Q: What surface of the target does this antibody Fv cover?

A: The target is the protein component of bacterial ribonuclease P. In the model, the Fv covers an acidic stretch near the C-terminus and a neighbouring patch, largely loops, that offers both exposed backbone and hydrophobic side chains.

Q: Here is the target sequence: MKPRFRITRAIDFKRVRHLGKTYTHPLAVLKIAQGEAENSRAGIITGKSIGNAVVRNRAKRRLRATLSKFLPFLIKPSDLLVIAREPINNATSVDLINAVKQLLNRAELIDSEDYDAGRPAS

And here is the starting Fv: VH: QVQLVQSGAEVKKPGASVKVSCKASGYTFTYYAMHWVRQAPGQGLEWMGRITAYYGYTKYAPRLQDRVTMTRDTSTSTVYMELSSLRSEDTAVYYCARQDGHRGLDYWGQGTTVTVSS VL: DVVMTQSPLSLPVTLGQPASISCKSSQSLLNSDGNNYLHWFQQRPGQSPRRLIYKGSNRDSGVPDRFSGSGSGTDFTLKISRVEAEDVGVYYCMQSLKIPKTFGQGTRLEIK

Computed backbone of the complex, before any changes:
């Protein structure tokens, strides 16, 4: 995920965590706040409940890779916070892509044709 | 209050281009994609395409994609639709309409009449 | 393209009587998220279209409760329980699930 799409400042993390609208999925929680940068940004939280540092870093890497597929297609600038939940450790890449799509669709940040077209383009 | 105000009527010859503007007010412009829909005299509605306001990403109706260009200017909260290589069948009222998430189009401009005649 | 077919195309109605407009799509509009991506619009004479119903059955703000939408998948209906004079105009269904977005041909409602 390119640096311009990352939330890096603690104040931005706290703002989205505190004020963001929340959408839940068994694999992850999505918090959405109004964007304060020119482009959408995403931050990822992997808490100690996920596992040790190796497990948490893997979950973070997987979420970053997944989010990078969607950030260019968001229909409005938003600050996103994605909080991993422990079941992510047993999820496939397809499960994770589908979880992120469901969360973004419920938040109405991707178009309906992009949600169904999230199956690989033929 | 949300308003979409379009540019005035245009008369064009076949082969020319037309550029219609749609100025938005009363909401955060960058939060909503804008669609263009046209209506030939006495006919139904035809979707032409849409542009996302912040990033400027476009999707066009396949049958128009070679002739239509949509742009926006975030500093003036304005969307533009340009249609090139005009034909008589392009005579229509052209509407801009704001996307309401997944709920269709909630606000429409007043329409811009484009007449293509020799 | 998803073809949207409305019937009837012309609908004369006596004031105070009900009206019903059918919209059929060539493909299901029920998305995997459980929503029908079908919307209804009214265009009064000389005016821009106005959204009435979104996602099959949800009435837009400011739309009188005499308007209702129903159906799912490929078959949708707009009903007006008691037609009033201001209901004169053309009614369009629209699908927003697939590109290009497509409209039905329109149903012209007239008072007879």
């Amino acid at each position: 995920m390119k640096p311009r799409f990352r939330i890096t400042r603690a104040i931005d993390f706290k703002r989205v965590r505190h004020l963001g609208k929340t959408y839940t999925h068994p694999l992850a929680v999505l918090k959405i706040a109004q964007g304060e940068a020119e482009n959408s940004r995403a931050g990822i939280i992997t808490g100690k409940s996920i596992g040790n540092a190796v497990v948490r870093n893997r979950a973070k890497r997987r979420l970053r890779a997944t989010l990078s597929k969607f950030l260019p297609f968001l229909i409005k600038p938003s600050d996103l916070l994605v909080i991993a939940r422990e079941p992510i450790n047993n999820a496939t890449s397809v499960d994770l892509i589908n979880a992120v799509k469901q969360l973004l669709n419920r938040a109405e940040l991707i178009d309906s044709e992009d949600y169904d077209a999230g199956r690989p383009a033929s | 209050q949300v308003q979409l105000v379009q540019s005035g009527a245009e008369v064009k010859k076949p082969g020319a281009s037309v550029k219609v503007s749609c100025k938005a007010s009363g909401y955060t412009f960058t939060y909503y994609a804008m669609h263009w829909v046209r209506q030939a005299p006495g006919q139904g509605l035809e979707w032409m395409g849409r542009i996302t306001a912040y990033y400027g990403y476009t999707k066009y109706a396949p049958r128009l994609q070679d002739r239509v260009t949509m742009t926006r200017d975030t500093s003036t909260s304005t969307v533009y639709m340009e249609l090139s290589s005009l034909r008589s069948e392009d005579t229509a009222v052209y509407y801009c309409a704001r996307q309401d998430g997944h709920r269709g189009l909630d606000y429409w401009g007043q329409g811009t009449t484009v007449t293509v005649s020799s | 393209d998803v073809v949207m077919t409305q019937s009837p195309l012309s609908l004369p109605v006596t004031l105070g009587q009900p009206a019903s407009i059918s919209c059929k799509s060539s493909q299901s509009l029920l998305n995997s998220d459980g929503n029908n991506y079908l919307h209804w619009f009214q265009q009064r004479p000389g005016q821009s279209p106005r959204r009435l119903i979104y996602k099959g059955s949800n009435r837009d703000s400011g739309v009188p409760d005499r308007f209702s939408g129903s159906g799912s998948g490929t078959d949708f209906t707009l009903k007006i329980s008691r037609v009033e004079a201001e209901d004169v105009g053309v009614y369009y269904c629209m699908q927003s699930l697939k590109i290009p977005k497509t409209f039905g041909q329109g149903t012209r409602l007239e008072i007879k």

How should I read the comparisons?

A: Every structure, and every gain, loss or neutral effect, is a computational estimate rather than a measurement. Each step makes one or more swaps in the parent, meaning the best design so far. Antibody residues are marked VH or VL, and unmarked residues belong to the target. Numbering runs sequentially along each chain and follows no antibody scheme.

Q: The first step pairs VH Y31N with VL S96K. VH Tyr31, in CDR-H1, rests against Gln34, Lys76 and Pro77, while VL Ser96, in CDR-L3, hydrogen-bonds to Ser112 through its backbone. Does the pair favour predicted binding or disfavour it?

A: It favours it, and both swaps enter the parent. VH Asn31 hydrogen-bonds to Gln34 and stays against Lys76, and VL Lys96 keeps the backbone bond. Nearby, VH Tyr54 gains a hydrogen bond to the Ser40 backbone. The added polar contacts may help, but neither swap can be credited alone.

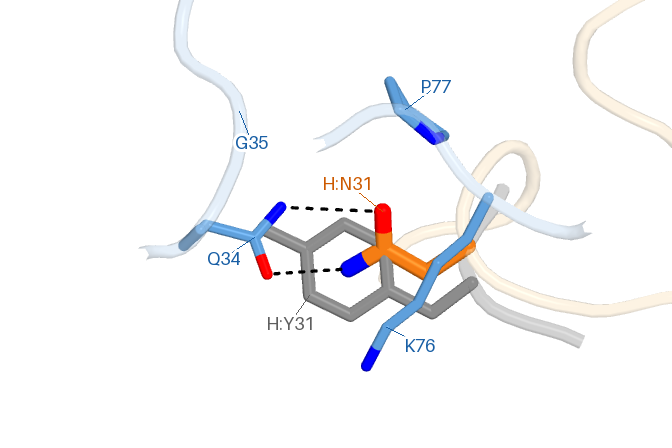
VH Y31N is shown with the old side chain in gray, the new one in orange, and target residues Gln34, Gly35, Lys76 and Pro77 in blue. The close-ups each come from a single predicted structure, whose polar contacts are dashed; the discussion ignores those that don't recur across predictions.

Q: VH Tyr57, in CDR-H2, lies against Phe73. Does VH Y57W sacrifice modelled binding strength?

A: Yes, strength is predicted to fall, so the parent stays. The tryptophan still meets Phe73, which suggests that the larger ring adds bulk without finding anything more to hold.

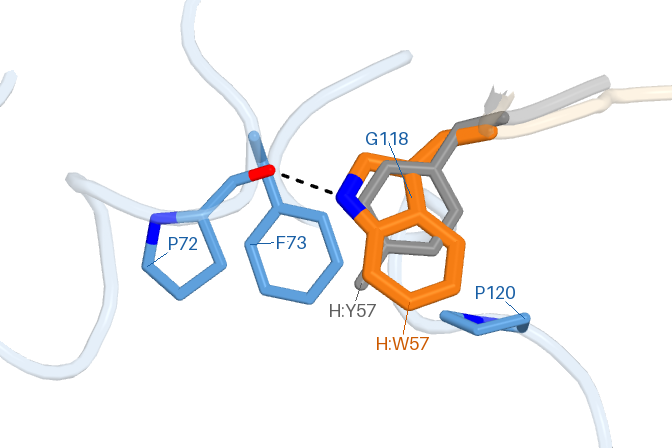
VH Y57W is shown with target residues Pro72, Phe73, Gly118 and Pro120.

Q: VH Y57K replaces that same tyrosine beside Phe73 with lysine. Is this variant a predicted improvement over the parent?

A: Yes, an improvement, and it is carried forward. VH Lys57 maintains the Phe73 contact, and VH Lys59 gains a salt bridge to Asp111. Lysine's hydrocarbon stem may be all the packing required, while its charge probably suits the acidic stretch.

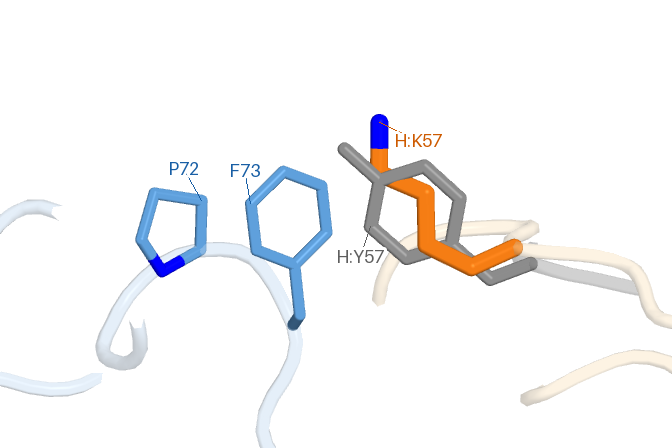
VH Y57K is shown beside target residues Pro72 and Phe73.

Q: VH Tyr55, also in CDR-H2, hydrogen-bonds to the backbone of Ser40 and Leu71 and leans on Leu71 and Pro72. Does VH Y55R favour computed binding or disfavour it?

A: It favours it, giving a new parent. VH Arg55 hydrogen-bonds to Asn39 and the Pro72 backbone. Next door, VH Tyr54 gains a bond to Ser40 and contact with Ile75, while giving up its packing against Glu38 and its bond to the Asn39 backbone. A long, flexible hydrogen-bond donor seems to fit these loops, though the neighbour's adjustment may also contribute.

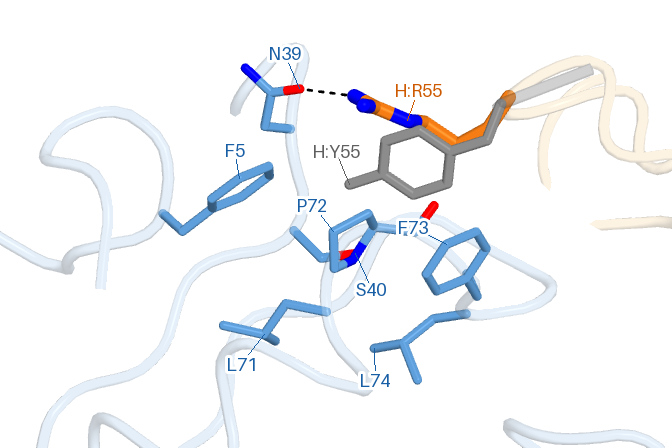
VH Y55R is shown among target residues including Asn39, Ser40, Leu71 and Pro72.

Q: That CDR-H2 neighbour, VH Tyr54, now bonds to Ser40 and the backbone of Glu38 and Ser40, and nestles against Asn39, Ile75, Lys76 and Pro77. Does VH Y54F sacrifice predicted strength?

A: No, it is about preserved, and the parent keeps tyrosine. Phenylalanine loses the hydrogen bonds but holds the same packing partners and adds Glu38 and Ser40. The ring apparently matters more than the hydroxyl.

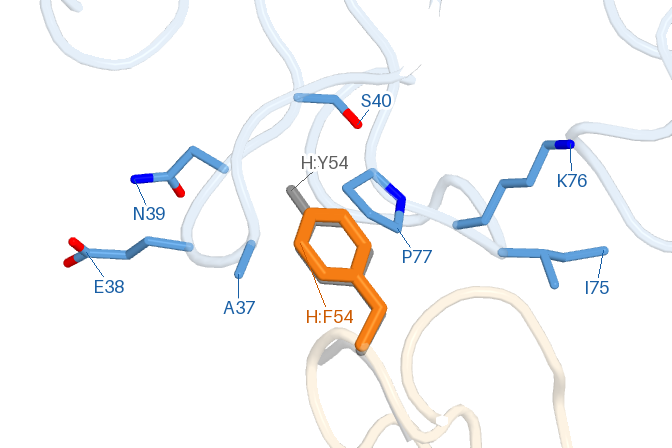
VH Y54F is shown with target residues Ala37 to Ser40 and Ile75 to Pro77.

Q: VH Asn31 bonds to Gln34 and touches Lys76. Is the VH N31D variant expected to bind better than the parent?

A: No, it is a step backward in the model. Aspartate retains those contacts, although VH Tyr54 loses its bond to the Glu38 backbone. Since the shape hardly changes, the negative charge or the missing amide donor is a plausible cause.

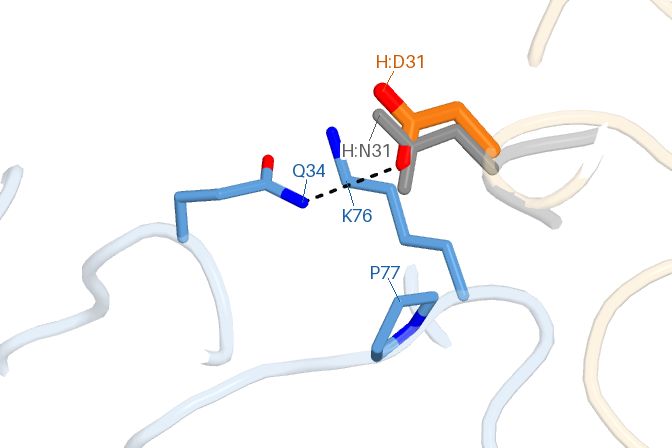
VH N31D is shown near target residues Gln34, Lys76 and Pro77.

Q: In CDR-H3, VH His102 sits against Asn105 and Glu108 and hydrogen-bonds to the Ile110 backbone. Does VH H102N favour modelled binding or disfavour it?

A: It disfavours it, so histidine stays. Asparagine still touches Glu108, bonds to it through its own backbone, and bonds to the Asn105 backbone. However, the Ile110 bond disappears, as does the salt bridge from VL Lys55 to Glu108. The smaller amide probably cannot match the ring's reach and fit.

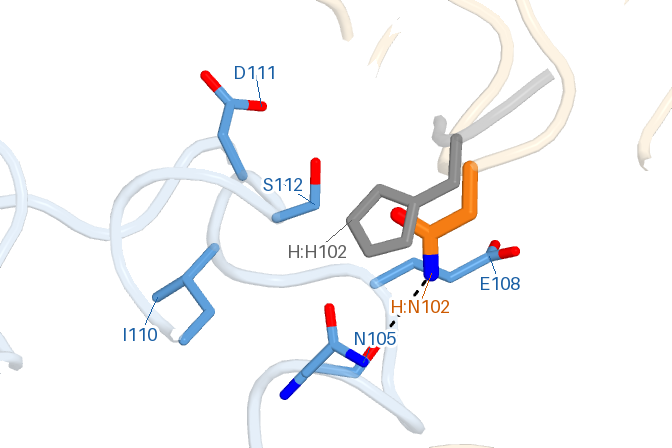
VH H102N is shown with target residues including Asn105, Glu108 and Ile110.

Q: VH Lys59, in CDR-H2, forms salt bridges with Asp111, Glu113 and Asp114. Does VH K59N sacrifice computed strength?

A: No, it comes out about level, and the parent is unchanged. Asparagine simply rests on Asp114, but VH Arg50 picks up a salt bridge to that residue and VH Tyr54 reaches Leu74. Meanwhile VH Arg55 loses its hydrogen bonds, and VH His102 trades the Ile110 backbone for that of Asn105. The rearrangement may offset the lost charge pairs.

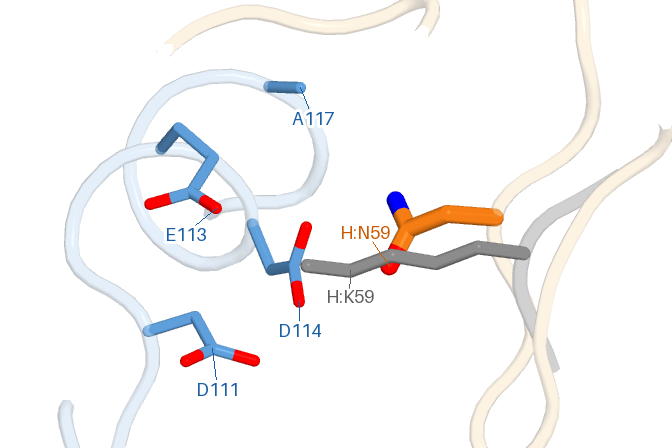
VH K59N is shown with target residues Asp111, Glu113, Asp114 and Ala117.

Q: The next step combines VH Y54R with VL K101R. The tyrosine lies between the loops carrying Ser40 and Ile75, and VL Lys101, in CDR-L3, pairs with Glu113. Is this variant a predicted improvement?

A: No, it is a large step backward, and both swaps are dropped. The model cannot place the Fv reliably, so there are no new contacts to interpret, and this step alone cannot apportion the blame.

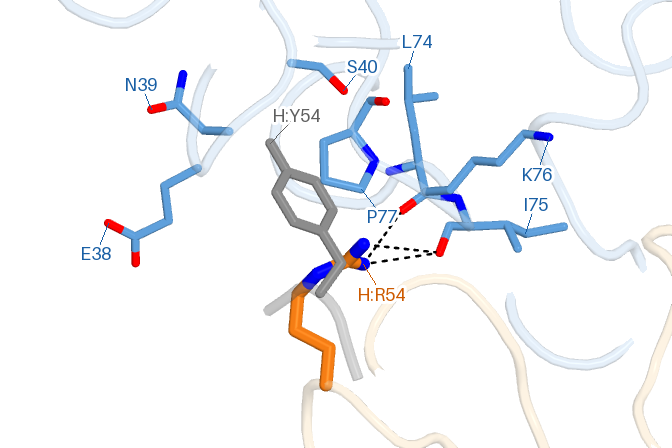
VH Y54R is shown with target residues Glu38 to Ser40 and Leu74 to Pro77.

Q: VH Gly101, in CDR-H3, only grazes Glu108. Does VH G101E favour predicted binding or disfavour it?

A: It strongly disfavours it. Glutamate also makes little contact with Glu108, but VH His102 loses its packing and its Ile110 bond. New hydrogen bonds, from the VH His102 backbone to Glu108 and from VH Arg103 to Asn105, evidently do not compensate. The loop may need glycine's flexibility, and an acid near Glu108 may be repelled.

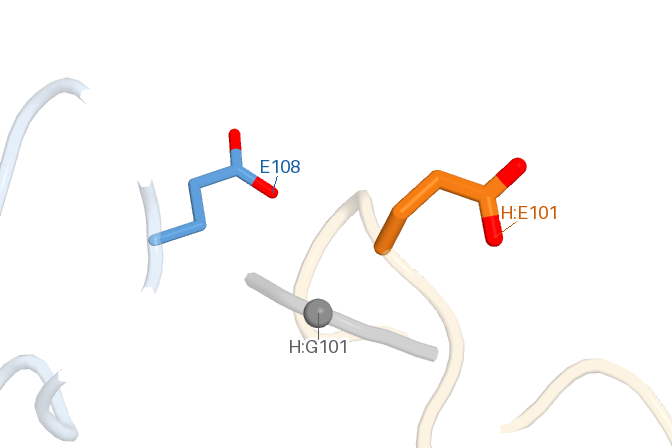
VH G101E is shown beside target residue Glu108.

Q: VL Asn31, in CDR-L1, brushes Ser112 and Tyr115. Does VL N31L sacrifice modelled strength?

A: No, it is roughly preserved, and the swap is not kept. Leucine settles against Tyr115 and Asp116, while VH Tyr54 loses its Glu38 backbone bond. Extra packing here seems to bring little net benefit.

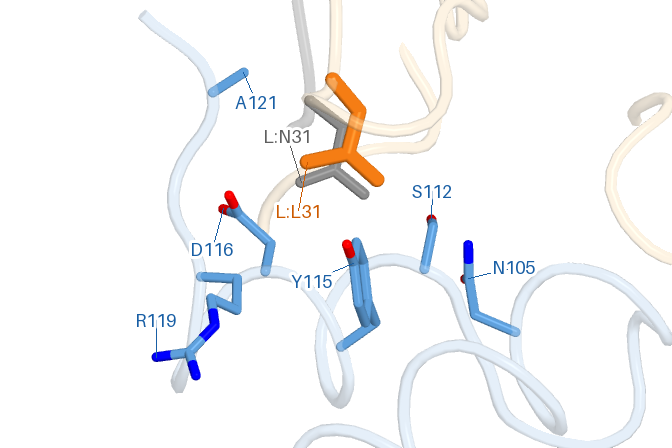
VL N31L is shown with target residues including Ser112, Tyr115 and Asp116.

Q: Now VH Y54R comes alone, replacing the ring that lies against Asn39 and Ile75 to Pro77. Is it a computed improvement over the parent?

A: No, it fares far worse, again with no dependable binding arrangement. This swap is therefore damaging even without VL K101R. Given that phenylalanine is tolerated, the site probably needs an uncharged aromatic ring.

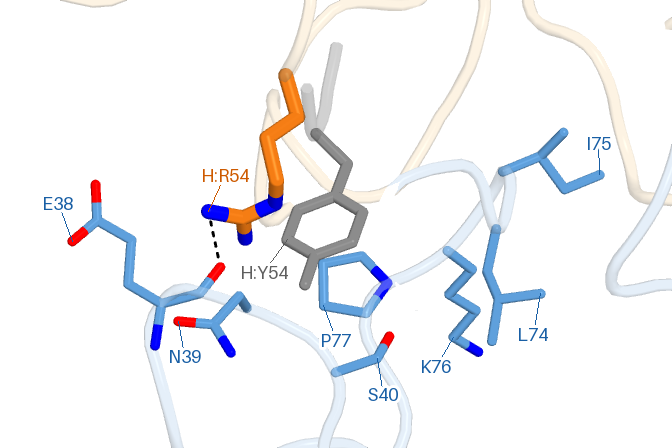
VH Y54R is shown among target residues including Asn39, Ser40, Ile75 and Pro77.

Q: Back in CDR-H1, VH Asn31 has its bond to Gln34 and its contact with Lys76. Does VH N31P favour expected binding or disfavour it?

A: It disfavours it. Proline touches Lys76 but loses the Gln34 bond. VH Thr52 and VH Tyr54 gain contact with Ile75 and Leu74 respectively, while VH Lys57 leaves Phe73. Together with the aspartate result, this suggests a preference for a neutral amide, though proline's rigidity could also hurt.

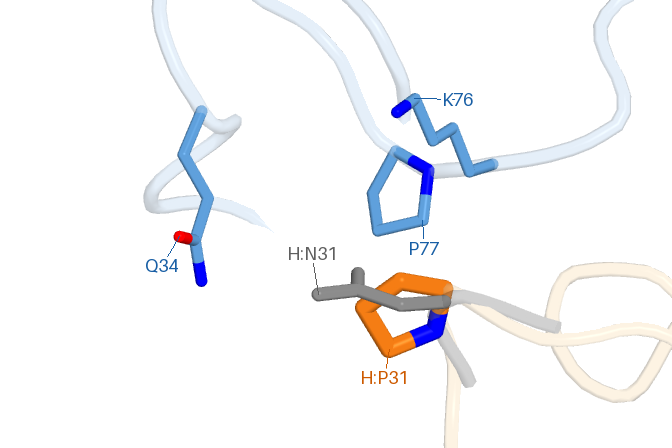
VH N31P is shown near target residues Gln34, Lys76 and Pro77.

Q: VH Thr52, in CDR-H2, scarcely reaches Ile75. Does VH T52W sacrifice predicted strength?

A: No, it stays about the same, and the parent stands. Tryptophan lies against Ile75 and Asp111 and hydrogen-bonds to the latter. Other gains include a salt bridge from VH Arg50 to Glu113. However, VH Lys57 parts from Phe73, VH Lys59 from Asp111, and VL Lys55 from Glu108, so gains and losses plausibly cancel.

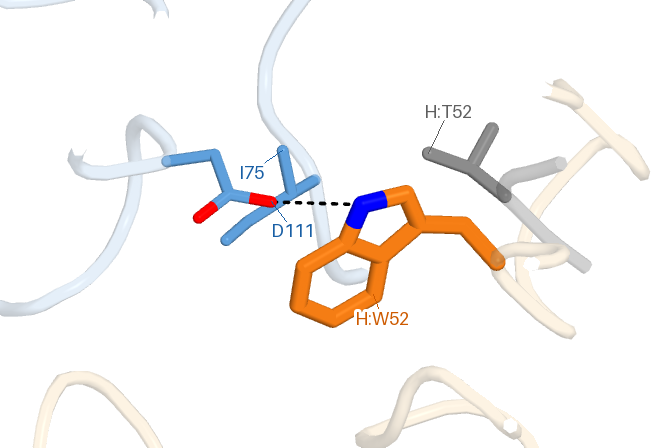
VH T52W is shown with target residues Ile75 and Asp111.

Q: In CDR-H3, VH Gln99 hydrogen-bonds to Asp111, and VH His102 engages Asn105, Glu108 and the Ile110 backbone. Is the variant with VH Q99L and VH H102L a modelled improvement?

A: No, it is a major setback, and the complex is too uncertain to read contacts from. Leucine side chains cannot hydrogen-bond, which likely suits this polar surface poorly, but the effects of the two swaps cannot be separated.

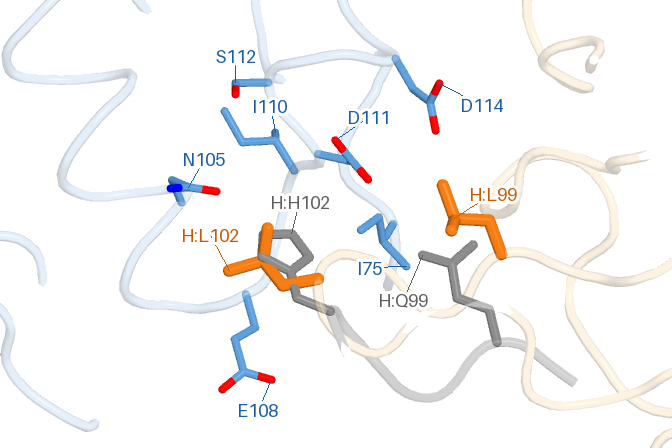
VH Q99L and VH H102L are shown with target residues including Asn105, Glu108, Ile110 and Asp111.

Q: Which design ranks best overall?

A: The one carrying VH Y31N, VH Y55R, VH Y57K and VL S96K. It is predicted to bind far better than the start, with a confidently modelled interface.

Its sequence is: VH: QVQLVQSGAEVKKPGASVKVSCKASGYTFTNYAMHWVRQAPGQGLEWMGRITAYRGKTKYAPRLQDRVTMTRDTSTSTVYMELSSLRSEDTAVYYCARQDGHRGLDYWGQGTTVTVSS VL: DVVMTQSPLSLPVTLGQPASISCKSSQSLLNSDGNNYLHWFQQRPGQSPRRLIYKGSNRDSGVPDRFSGSGSGTDFTLKISRVEAEDVGVYYCMQKLKIPKTFGQGTRLEIK

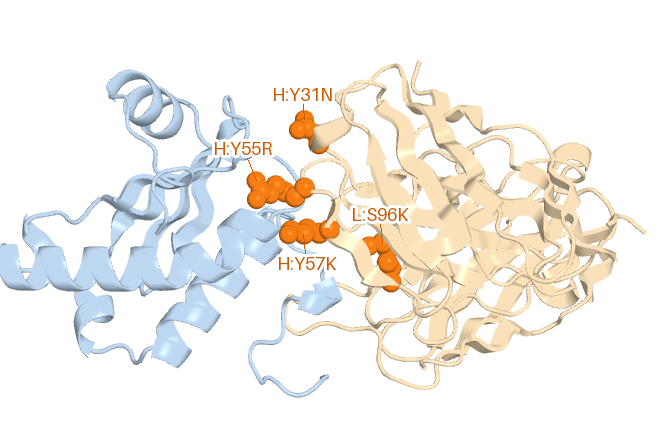
The whole final complex is shown with the target in pale blue, the Fv in pale orange, and side chains that differ from the start as orange spheres.

Q: So what does this target want from a binder?

A: On the loop patch, the predictions favour an aromatic ring at VH 54, arginine at VH 55, lysine over a large aromatic at VH 57, and asparagine over aspartate or proline at VH 31.

Along the acidic stretch, they favour keeping VH Gly101 and VH His102 amid polar and positive side chains. VH Arg50 and VH Gln99 meet Asp111, VH Arg103 and VL Lys55 meet Glu108, and VL Lys101 meets Glu113, although none of these supporting residues is tested alone. VH 52, VH 59 and VL 31 accept the swaps tried without clear gain.

The predictions argue against acids at VH 31 or VH 101, arginine at VH 54, and replacing the polar pair at VH 99 and VH 102 with leucines.